The target is a CoA-binding domain-containing protein from Bacteroidota, possibly a single domain of it.

Target sequence: MSKKTLVLGASLKAERYSNIVIHRLRKYNVETVAIGLRPGTIDDVAIDTDLVPYEDVDTVTLYLNPQRQEPYYEYILSLNPNRVIFNPGTENPTFYKKLQNDGVEVEVACTLVMLGTKQY

Starting nanobody, numbered sequentially along the chain: QVQLVESGGGLVQAGGSLRLSCAASERTFSILVMGWFRQAPGKEREFVAAILWYDDFTDYADSVKGRFTISRDNNKNTISLQMNSLKPEDTAVYYCAAGWGGESVGSISDYLHWGQGTQVTVSS

Predicted structure:
Amino acid sequence: MSKKTLVLGASLKAERYSNIVIHRLRKYNVETVAIGLRPGTIDDVAIDTDLVPYEDVDTVTLYLNPQRQEPYYEYILSLNPNRVIFNPGTENPTFYKKLQNDGVEVEVACTLVMLGTKQY
Amino acid sequence: QVQLVESGGGLVQAGGSLRLSCAASERTFSILVMGWFRQAPGKEREFVAAILWYDDFTDYADSVKGRFTISRDNNKNTISLQMNSLKPEDTAVYYCAAGWGGESVGSISDYLHWGQGTQVTVSS
């Protein structure tokens, strides 16, 4: 069973890691939803520009720097994910504490590497 | 510690071909991307090509698309750059680089490990 994943910080630009990761998640048949600044579609995944209250999100993978994460703290907590992945450049110890206090697993790792090494 | 060693540089006439190689001294799971950058005299170092280590994704600078091809050999911990239809403006020191991620594949600031460089000179 796939781990339903929200990509937060999705981009339509093919050279951005947040774009590449959506293609890879879908290649591995992971149910994927995405939030970004611009509407569009990557593979079969639409980019939502609003804070959609998705149900049954297991994993949130962050492609936002720490400063840009602040408006999303409560939203991410409201999704009740099992884990949040902090990709390179997104490390945020302040947010780790909020997540851990709510029983959410914090993984500081590269999602693309986890997928490529079958550790996702 | 990752060490990157370039080879294959040299002098070639315009229209010719050259193949660069870059060997990594060790492999870590934290390396996501390897690529090539180049620096002509008096110019800033610029992106040439990149390849993801665990993926088939490649990217190229517009100036080299269709002429250059990046590839990898995971068994040998190497990447290569096949350079065809070389032009005098391709003259530069070519640097191999490796990174752990960041914002985008072509962003120079996302590359943390660099080789010493190999000179490519294209004469008319």
């Amino acid at each position: 069973m796939s781990k339903k994943t929200l990509v937060l910080g999705a981009s339509l630009k093919a050279e951005r890691y947040s774009n590449i990761v959506i293609h890879r998640l879908r290649k591995y048949n992971v149910e994927t939803v995405a939030i970004g600044l611009r509407p569009g579609t990557i593979d079969d995944v639409a980019i939502d520009t609003d804070l959609v209250p998705y149900e049954d999100v297991d994993t949130v993978t962050l492609y936002l720097n720490p400063q840009r994460q602040e408006p999303y703290y409560e939203y991410i907590l409201s999704l009740n994910p099992n884990r949040v992945i902090f990709n390179p450049g997104t490390e945020n110890p302040t947010f780790y504490k909020k997540l851990q206090n709510d029983g959410v697993e914090v993984e500081v790792a590269c999602t693309l590497v986890m997928l490529g090494t079958k550790q996702y | 510690q990752v060490q990157l060693v370039e080879s294959g540089g040299g002098l070639v006439q315009a229209g010719g071909s050259l193949r660069l190689s870059c060997a990594a001294s060790e492999r870590t799971f934290s390396i996501l991307v390897m690529g090539w950058f180049r620096q002509a005299p008096g110019k800033e170092r610029e992106f040439v090509a990149a390849i993801l280590w665990y993926d088939d994704f490649t990217d190229y600078a517009d100036s080299v698309k269709g002429r250059f091809t990046i590839s990898r050999d995971n068994n040998k911990n190497t990447i290569s750059l096949q350079m065809n239809s070389l032009k005098p403006e391709d003259t530069a020191v070519y640097y191999c680089a490796a990174g752990w991620g960041g914002e985008s594949v072509g962003s120079i600031s996302d590359y943390l490990h660099w080789g010493q460089g190999t000179q490519v000179t294209v004469s008319s």

All structures and binding effects here are computed predictions, and none is an experimental measurement.

What does Y54S do in the nanobody's CDR2?

Prediction: Affinity decreases. Tyr54 lies against the target's helical residues Val113, Gly116 and Thr117, whereas serine only grazes target Arg24, Leu112 and Gly116. Glycine leaves a helix surface open, and a broad ring probably covers it better than a short polar side chain. The starting sequence remains the working design.

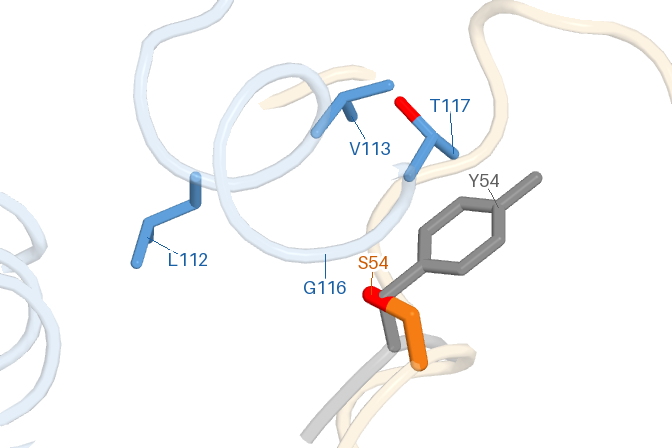
Y54S beside target Leu112, Val113, Gly116 and Thr117, with the old side chain gray, the new one orange and target residues blue. Throughout, dashed lines are the polar contacts of just the one model drawn; a bond that most other predictions lack is treated as absent in the text.

How does L32A, in CDR1, compare?

Prediction: This mutant gains affinity. Leu32 packs against target Tyr17, Cys110, Leu112 and Val113, while alanine just brushes Cys110 and Val113. Meanwhile, in CDR3, Ser104 trades its packing on target Glu15 and Arg16 for a hydrogen bond to the Glu15 backbone, and Val105 settles against Glu15. Removing bulk may let the binder seat better. L32A enters the working design.

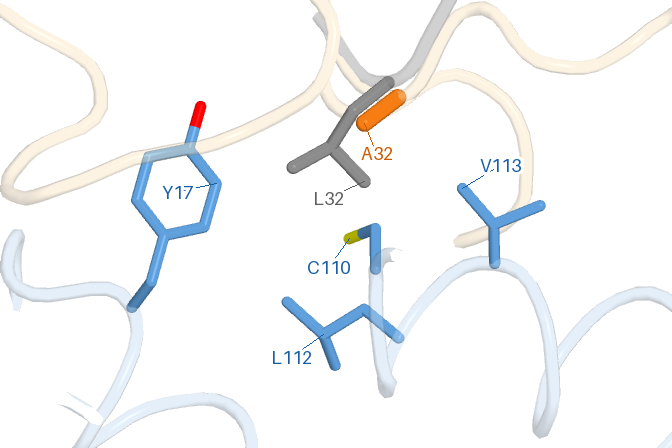
L32A with target Tyr17, Cys110, Leu112 and Val113.

What about A32K at the same position?

Prediction: Affinity decreases sharply. Lysine presses on target Cys110 and Val113, but the binder's Tyr54, Phe57 and Val105 each lose a contact. A long, charged side chain is probably a poor fit for this nonpolar patch. Ala32 stays.

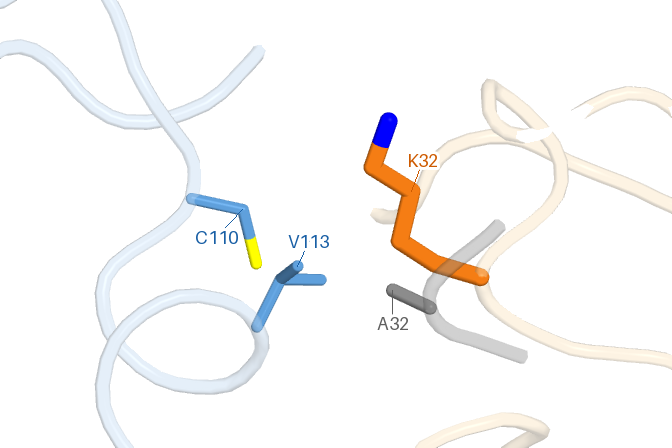
A32K with target Cys110 and Val113.

What happens with V105D in CDR3?

Prediction: A large decrease in affinity follows. Val105 makes a backbone-to-backbone hydrogen bond with target Glu15 and rests on Glu15 and Tyr17. The mutant adopts a different pose, with aspartate only skimming target Lys13 and Arg38. Placing a negative charge beside Glu15 may destabilize the original arrangement, so valine is retained.

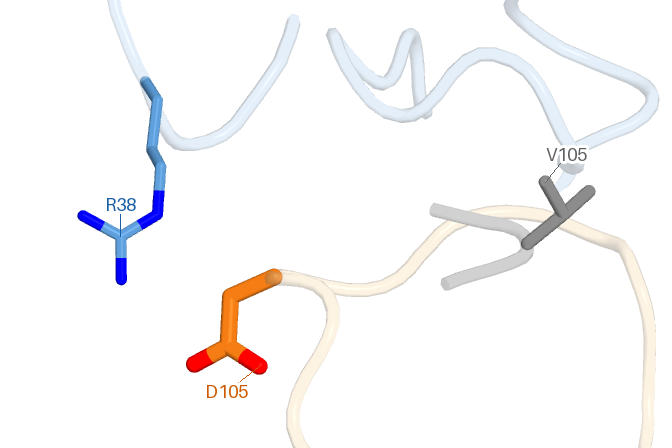
V105D with target Arg38, the old binder laid onto the new pose.

And if the mutation is V105Y?

Prediction: Affinity falls steeply. Tyrosine still touches target Glu15 and Tyr17 and reaches Ile20, but the backbone hydrogen bond disappears, and the binder's Phe57 leaves target Ala14. Both replacements lose that bond, suggesting that compact, nonpolar valine holds the backbones in register. Val105 stays.

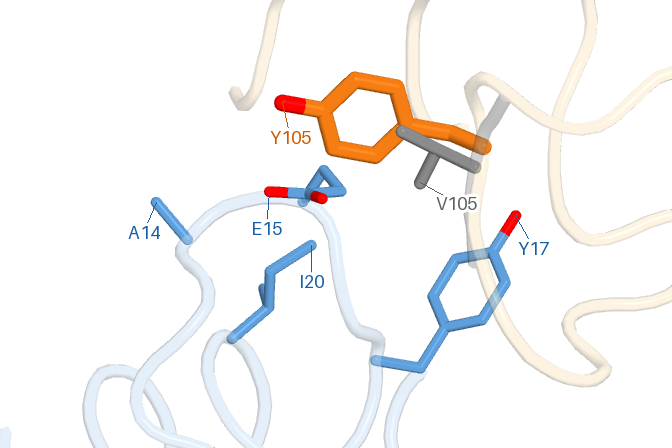
V105Y with target Ala14, Glu15, Tyr17 and Ile20.

Where does G101W, also in CDR3, leave the design?

Prediction: Affinity is much lower. Gly101 lightly touches target Tyr17 and Pro88; tryptophan packs against both, plus Cys110, Leu112 and Val113. However, the binder's Tyr54 loses target Gly116 and Thr117, and its Glu103 stops packing on target Arg16. The large ring seems to gain contacts by displacing existing ones. Glycine is kept.

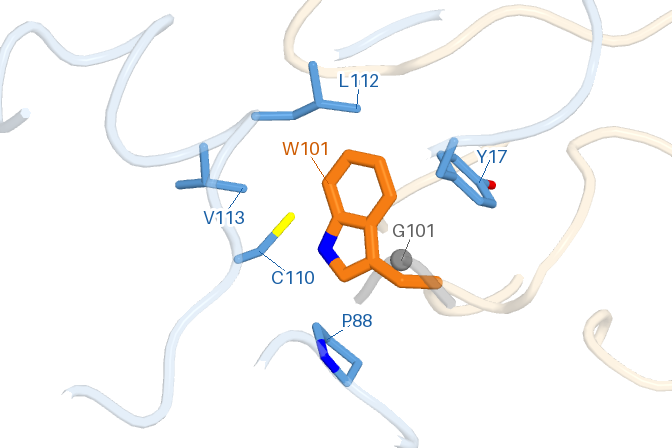
G101W with target Tyr17, Pro88, Cys110, Leu112 and Val113.

What is the effect of L52I in CDR2?

Prediction: It decreases affinity. Leu52 sits against the target's helical Ile20. Isoleucine gives that up for a faint contact with target Tyr17, and the binder's Tyr54 loses target Val113. The two side chains are isomers, so shape probably matters here: isoleucine branches closer to the backbone. Leucine remains.

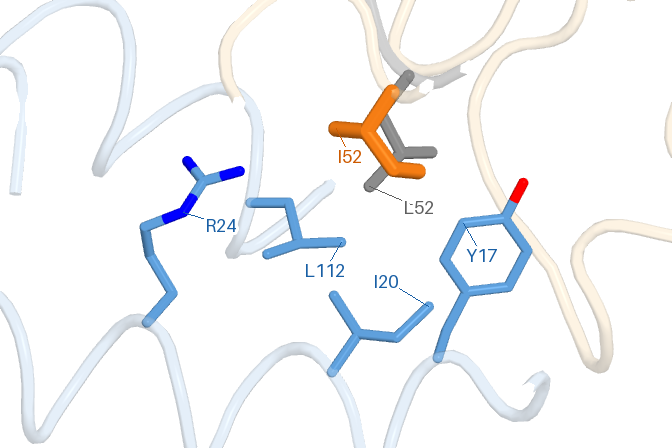
L52I with target Tyr17, Ile20, Arg24 and Leu112.

Back in CDR1, what comes of A32P?

Prediction: Affinity is essentially unchanged. Proline replaces alanine's light contacts with packing on target Val113, which the binder's Phe29 now also reaches. Tyr54 and Phe57 of the binder each lose a contact, perhaps offsetting the gain. This position appears to prefer small residues, and the working design keeps alanine.

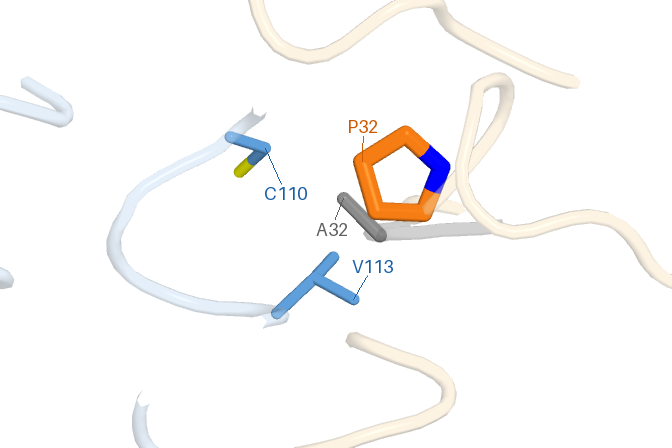
A32P with target Cys110 and Val113.

How does D55F fare in CDR2?

Prediction: There is no appreciable change in affinity. Asp55 forms a salt bridge with target Arg24. Phenylalanine cannot, but it still lies against Arg24 and extends to target Leu112, Leu115 and Gly116. Nonpolar packing plausibly compensates for the lost charge pair. Asp55 is retained.

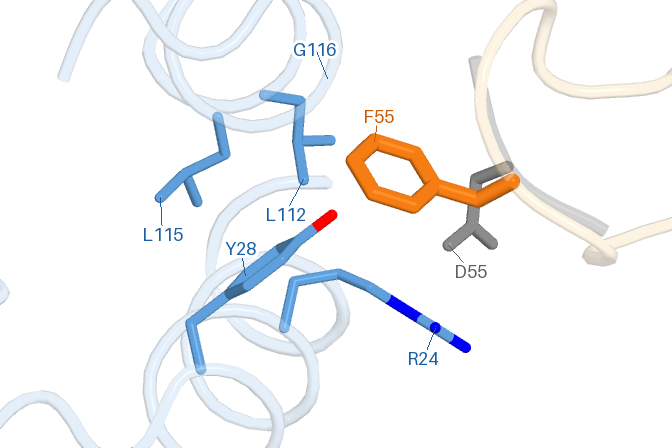
D55F with target Arg24, Tyr28, Leu112, Leu115 and Gly116.

What follows from F57K in the same loop?

Prediction: Affinity decreases greatly. Phe57 covers target Ala14 and Ile20, while the mutant cannot be placed on the target with confidence, so lysine's contacts are unknown. Losing an aromatic ring over this nonpolar surface is a likely cause. The mutation is dropped.

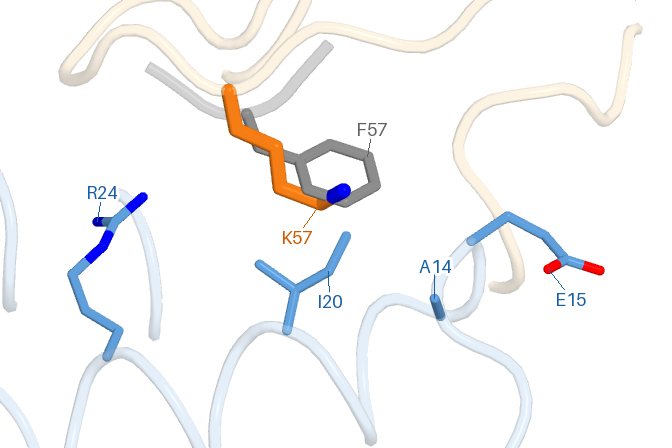
F57K with target Ala14, Glu15, Ile20 and Arg24.

Does L52M change anything?

Prediction: Affinity goes down. Methionine keeps leucine's contact with target Ile20 and adds Tyr17 and Leu112, so the contacts alone do not explain the loss. Together with the isoleucine mutant, it suggests a preference for leucine's particular shape. Leu52 stays.

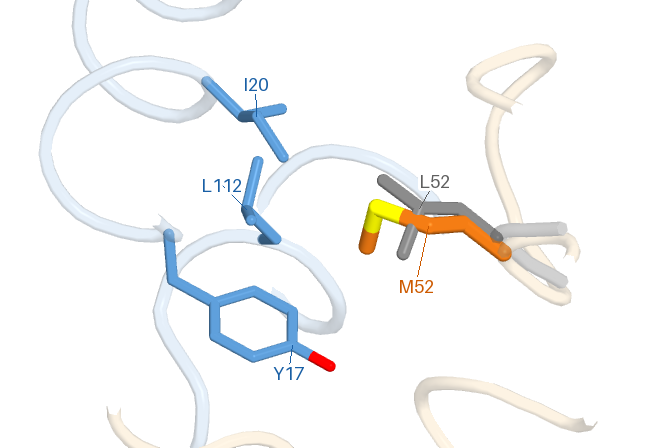
L52M with target Tyr17, Ile20 and Leu112.

What does W100K bring to CDR3?

Prediction: Affinity increases. Trp100 only grazes target Pro88 and Cys110, whereas lysine packs against Pro88, although the binder's Phe57 loses target Ala14. A slimmer side chain may fit against this target loop more easily than a bulky ring. W100K joins L32A in the working design.

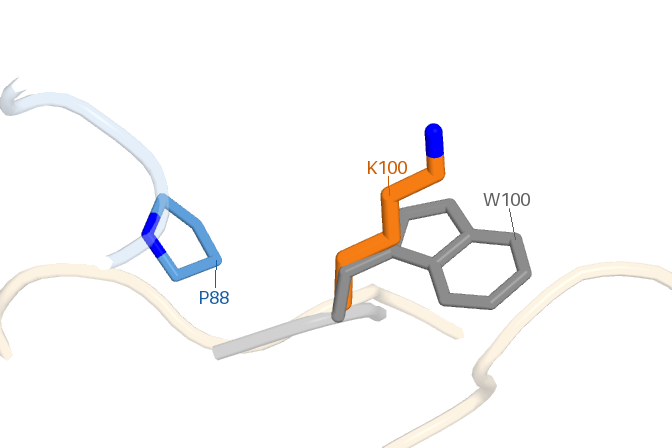
W100K with target Pro88.

How about G106R, further along CDR3?

Prediction: The result is an increase in affinity. Gly106 has no persistent contact with the target. Arginine reaches target Glu15, and the binder's Ser104 now packs there too. Positive charge near this glutamate may help, though no salt bridge is seen. G106R is carried forward.

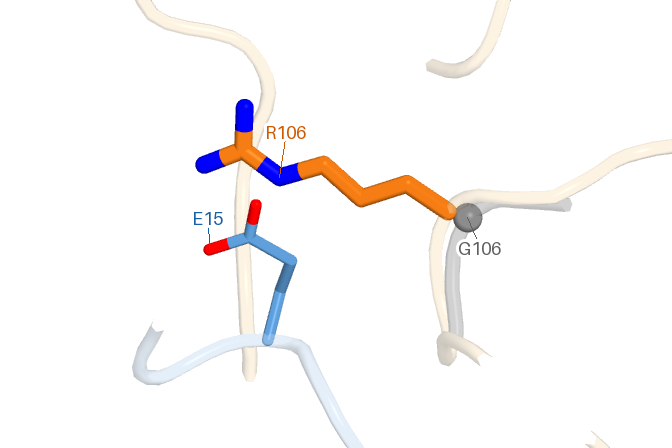
G106R with target Glu15.

What happens to this working design with S104N?

Prediction: Affinity decreases. Ser104 both touches target Glu15 and hydrogen-bonds to its backbone. Asparagine contacts target Glu15 and Arg16 but lacks that bond, and the binder's Glu103 no longer packs on Arg16. Serine's short hydroxyl probably has the reach that this backbone requires, and it is kept.

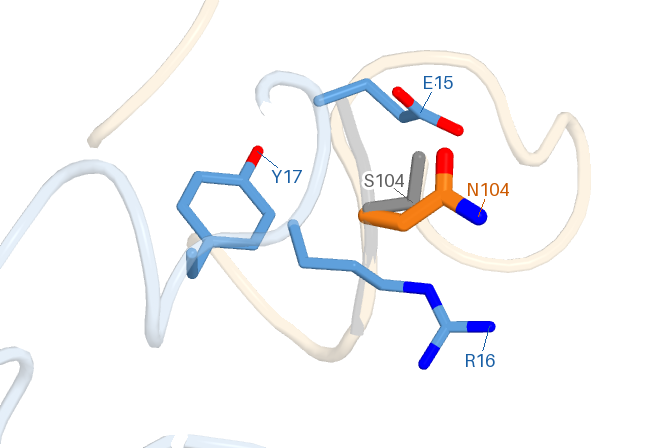
S104N with target Glu15, Arg16 and Tyr17.

Returning to CDR2, what does F57Q give?

Prediction: It gives a large drop in affinity. Phe57 rests on target Ile20, whereas glutamine makes only a glancing contact with target Arg24. Charged and neutral polar replacements both do badly, which points to a need for nonpolar coverage of Ile20. Phenylalanine remains.

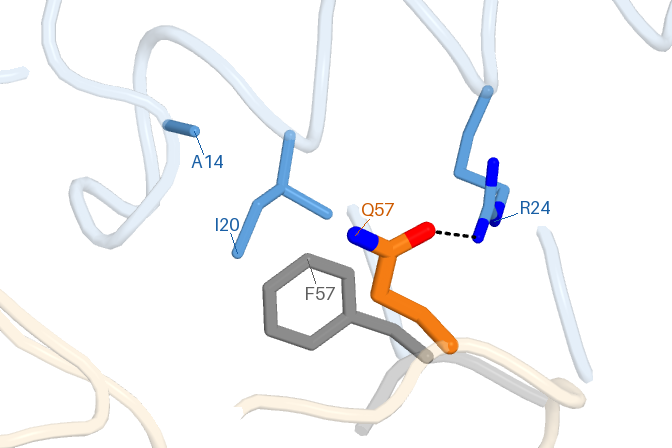
F57Q with target Ala14, Ile20 and Arg24.

What is the outcome of S104M in CDR3?

Prediction: Affinity decreases substantially. Methionine lies against target Arg16, giving up both serine's packing on target Glu15 and its hydrogen bond. Asparagine preserves the packing and costs less, so both interactions probably contribute. Ser104 stays.

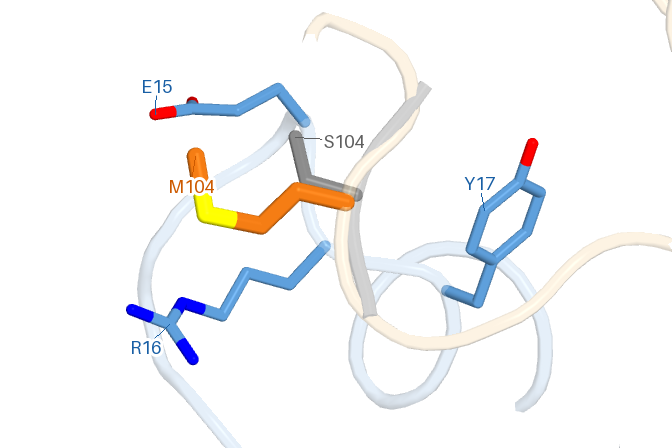
S104M with target Glu15, Arg16 and Tyr17.

And what of K100I?

Prediction: Affinity holds about level. Isoleucine packs against target Pro88 just as lysine does. The earlier gain over tryptophan therefore probably reflects fit more than positive charge. The working design keeps lysine.

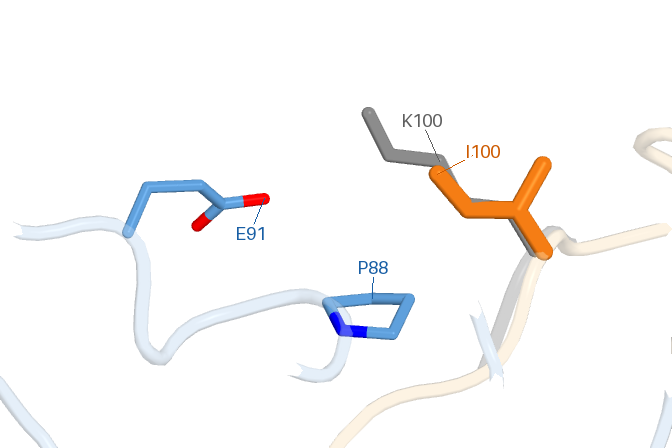
K100I with target Pro88 and Glu91.

The best design overall is L32A+W100K+G106R, with a confidently modelled interface and a predicted affinity far above that of the starting nanobody.

Final sequence: QVQLVESGGGLVQAGGSLRLSCAASERTFSIAVMGWFRQAPGKEREFVAAILWYDDFTDYADSVKGRFTISRDNNKNTISLQMNSLKPEDTAVYYCAAGKGGESVRSISDYLHWGQGTQVTVSS

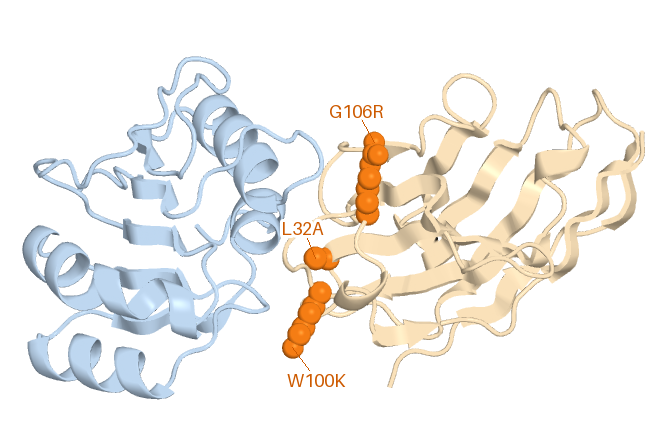
The whole final complex, with the target pale blue, the binder pale orange and the side chains that differ from the start as orange spheres.

What does this target want from a binder? Against its helices, the predictions favor well-shaped hydrophobic side chains from CDR2: Tyr54 over target Val113, Gly116 and Thr117, Phe57 on target Ile20, and leucine at binder position 52. Binder position 55 can meet target Arg24 with either an aspartate salt bridge or phenylalanine packing.

Along the target's Glu15 to Tyr17 stretch, they favor a close-fitting CDR3, with Ser104 and Val105 hydrogen-bonded to the Glu15 backbone and Arg106 alongside Glu15. The binder's Glu103, never mutated here, forms a salt bridge with target Arg16 and a backbone hydrogen bond with target Tyr17. Elsewhere in the binder, the preferred residues are alanine or proline at 32, glycine at 101, and lysine or isoleucine at 100, against target Pro88.

The predictions argue against bulk at binder positions 32, 100 and 101, polar replacements for the rings at 54 and 57, and changes at 104 or 105 that break the hydrogen bonds to the target's backbone. Extra contacts appear worthwhile only when the existing fit survives.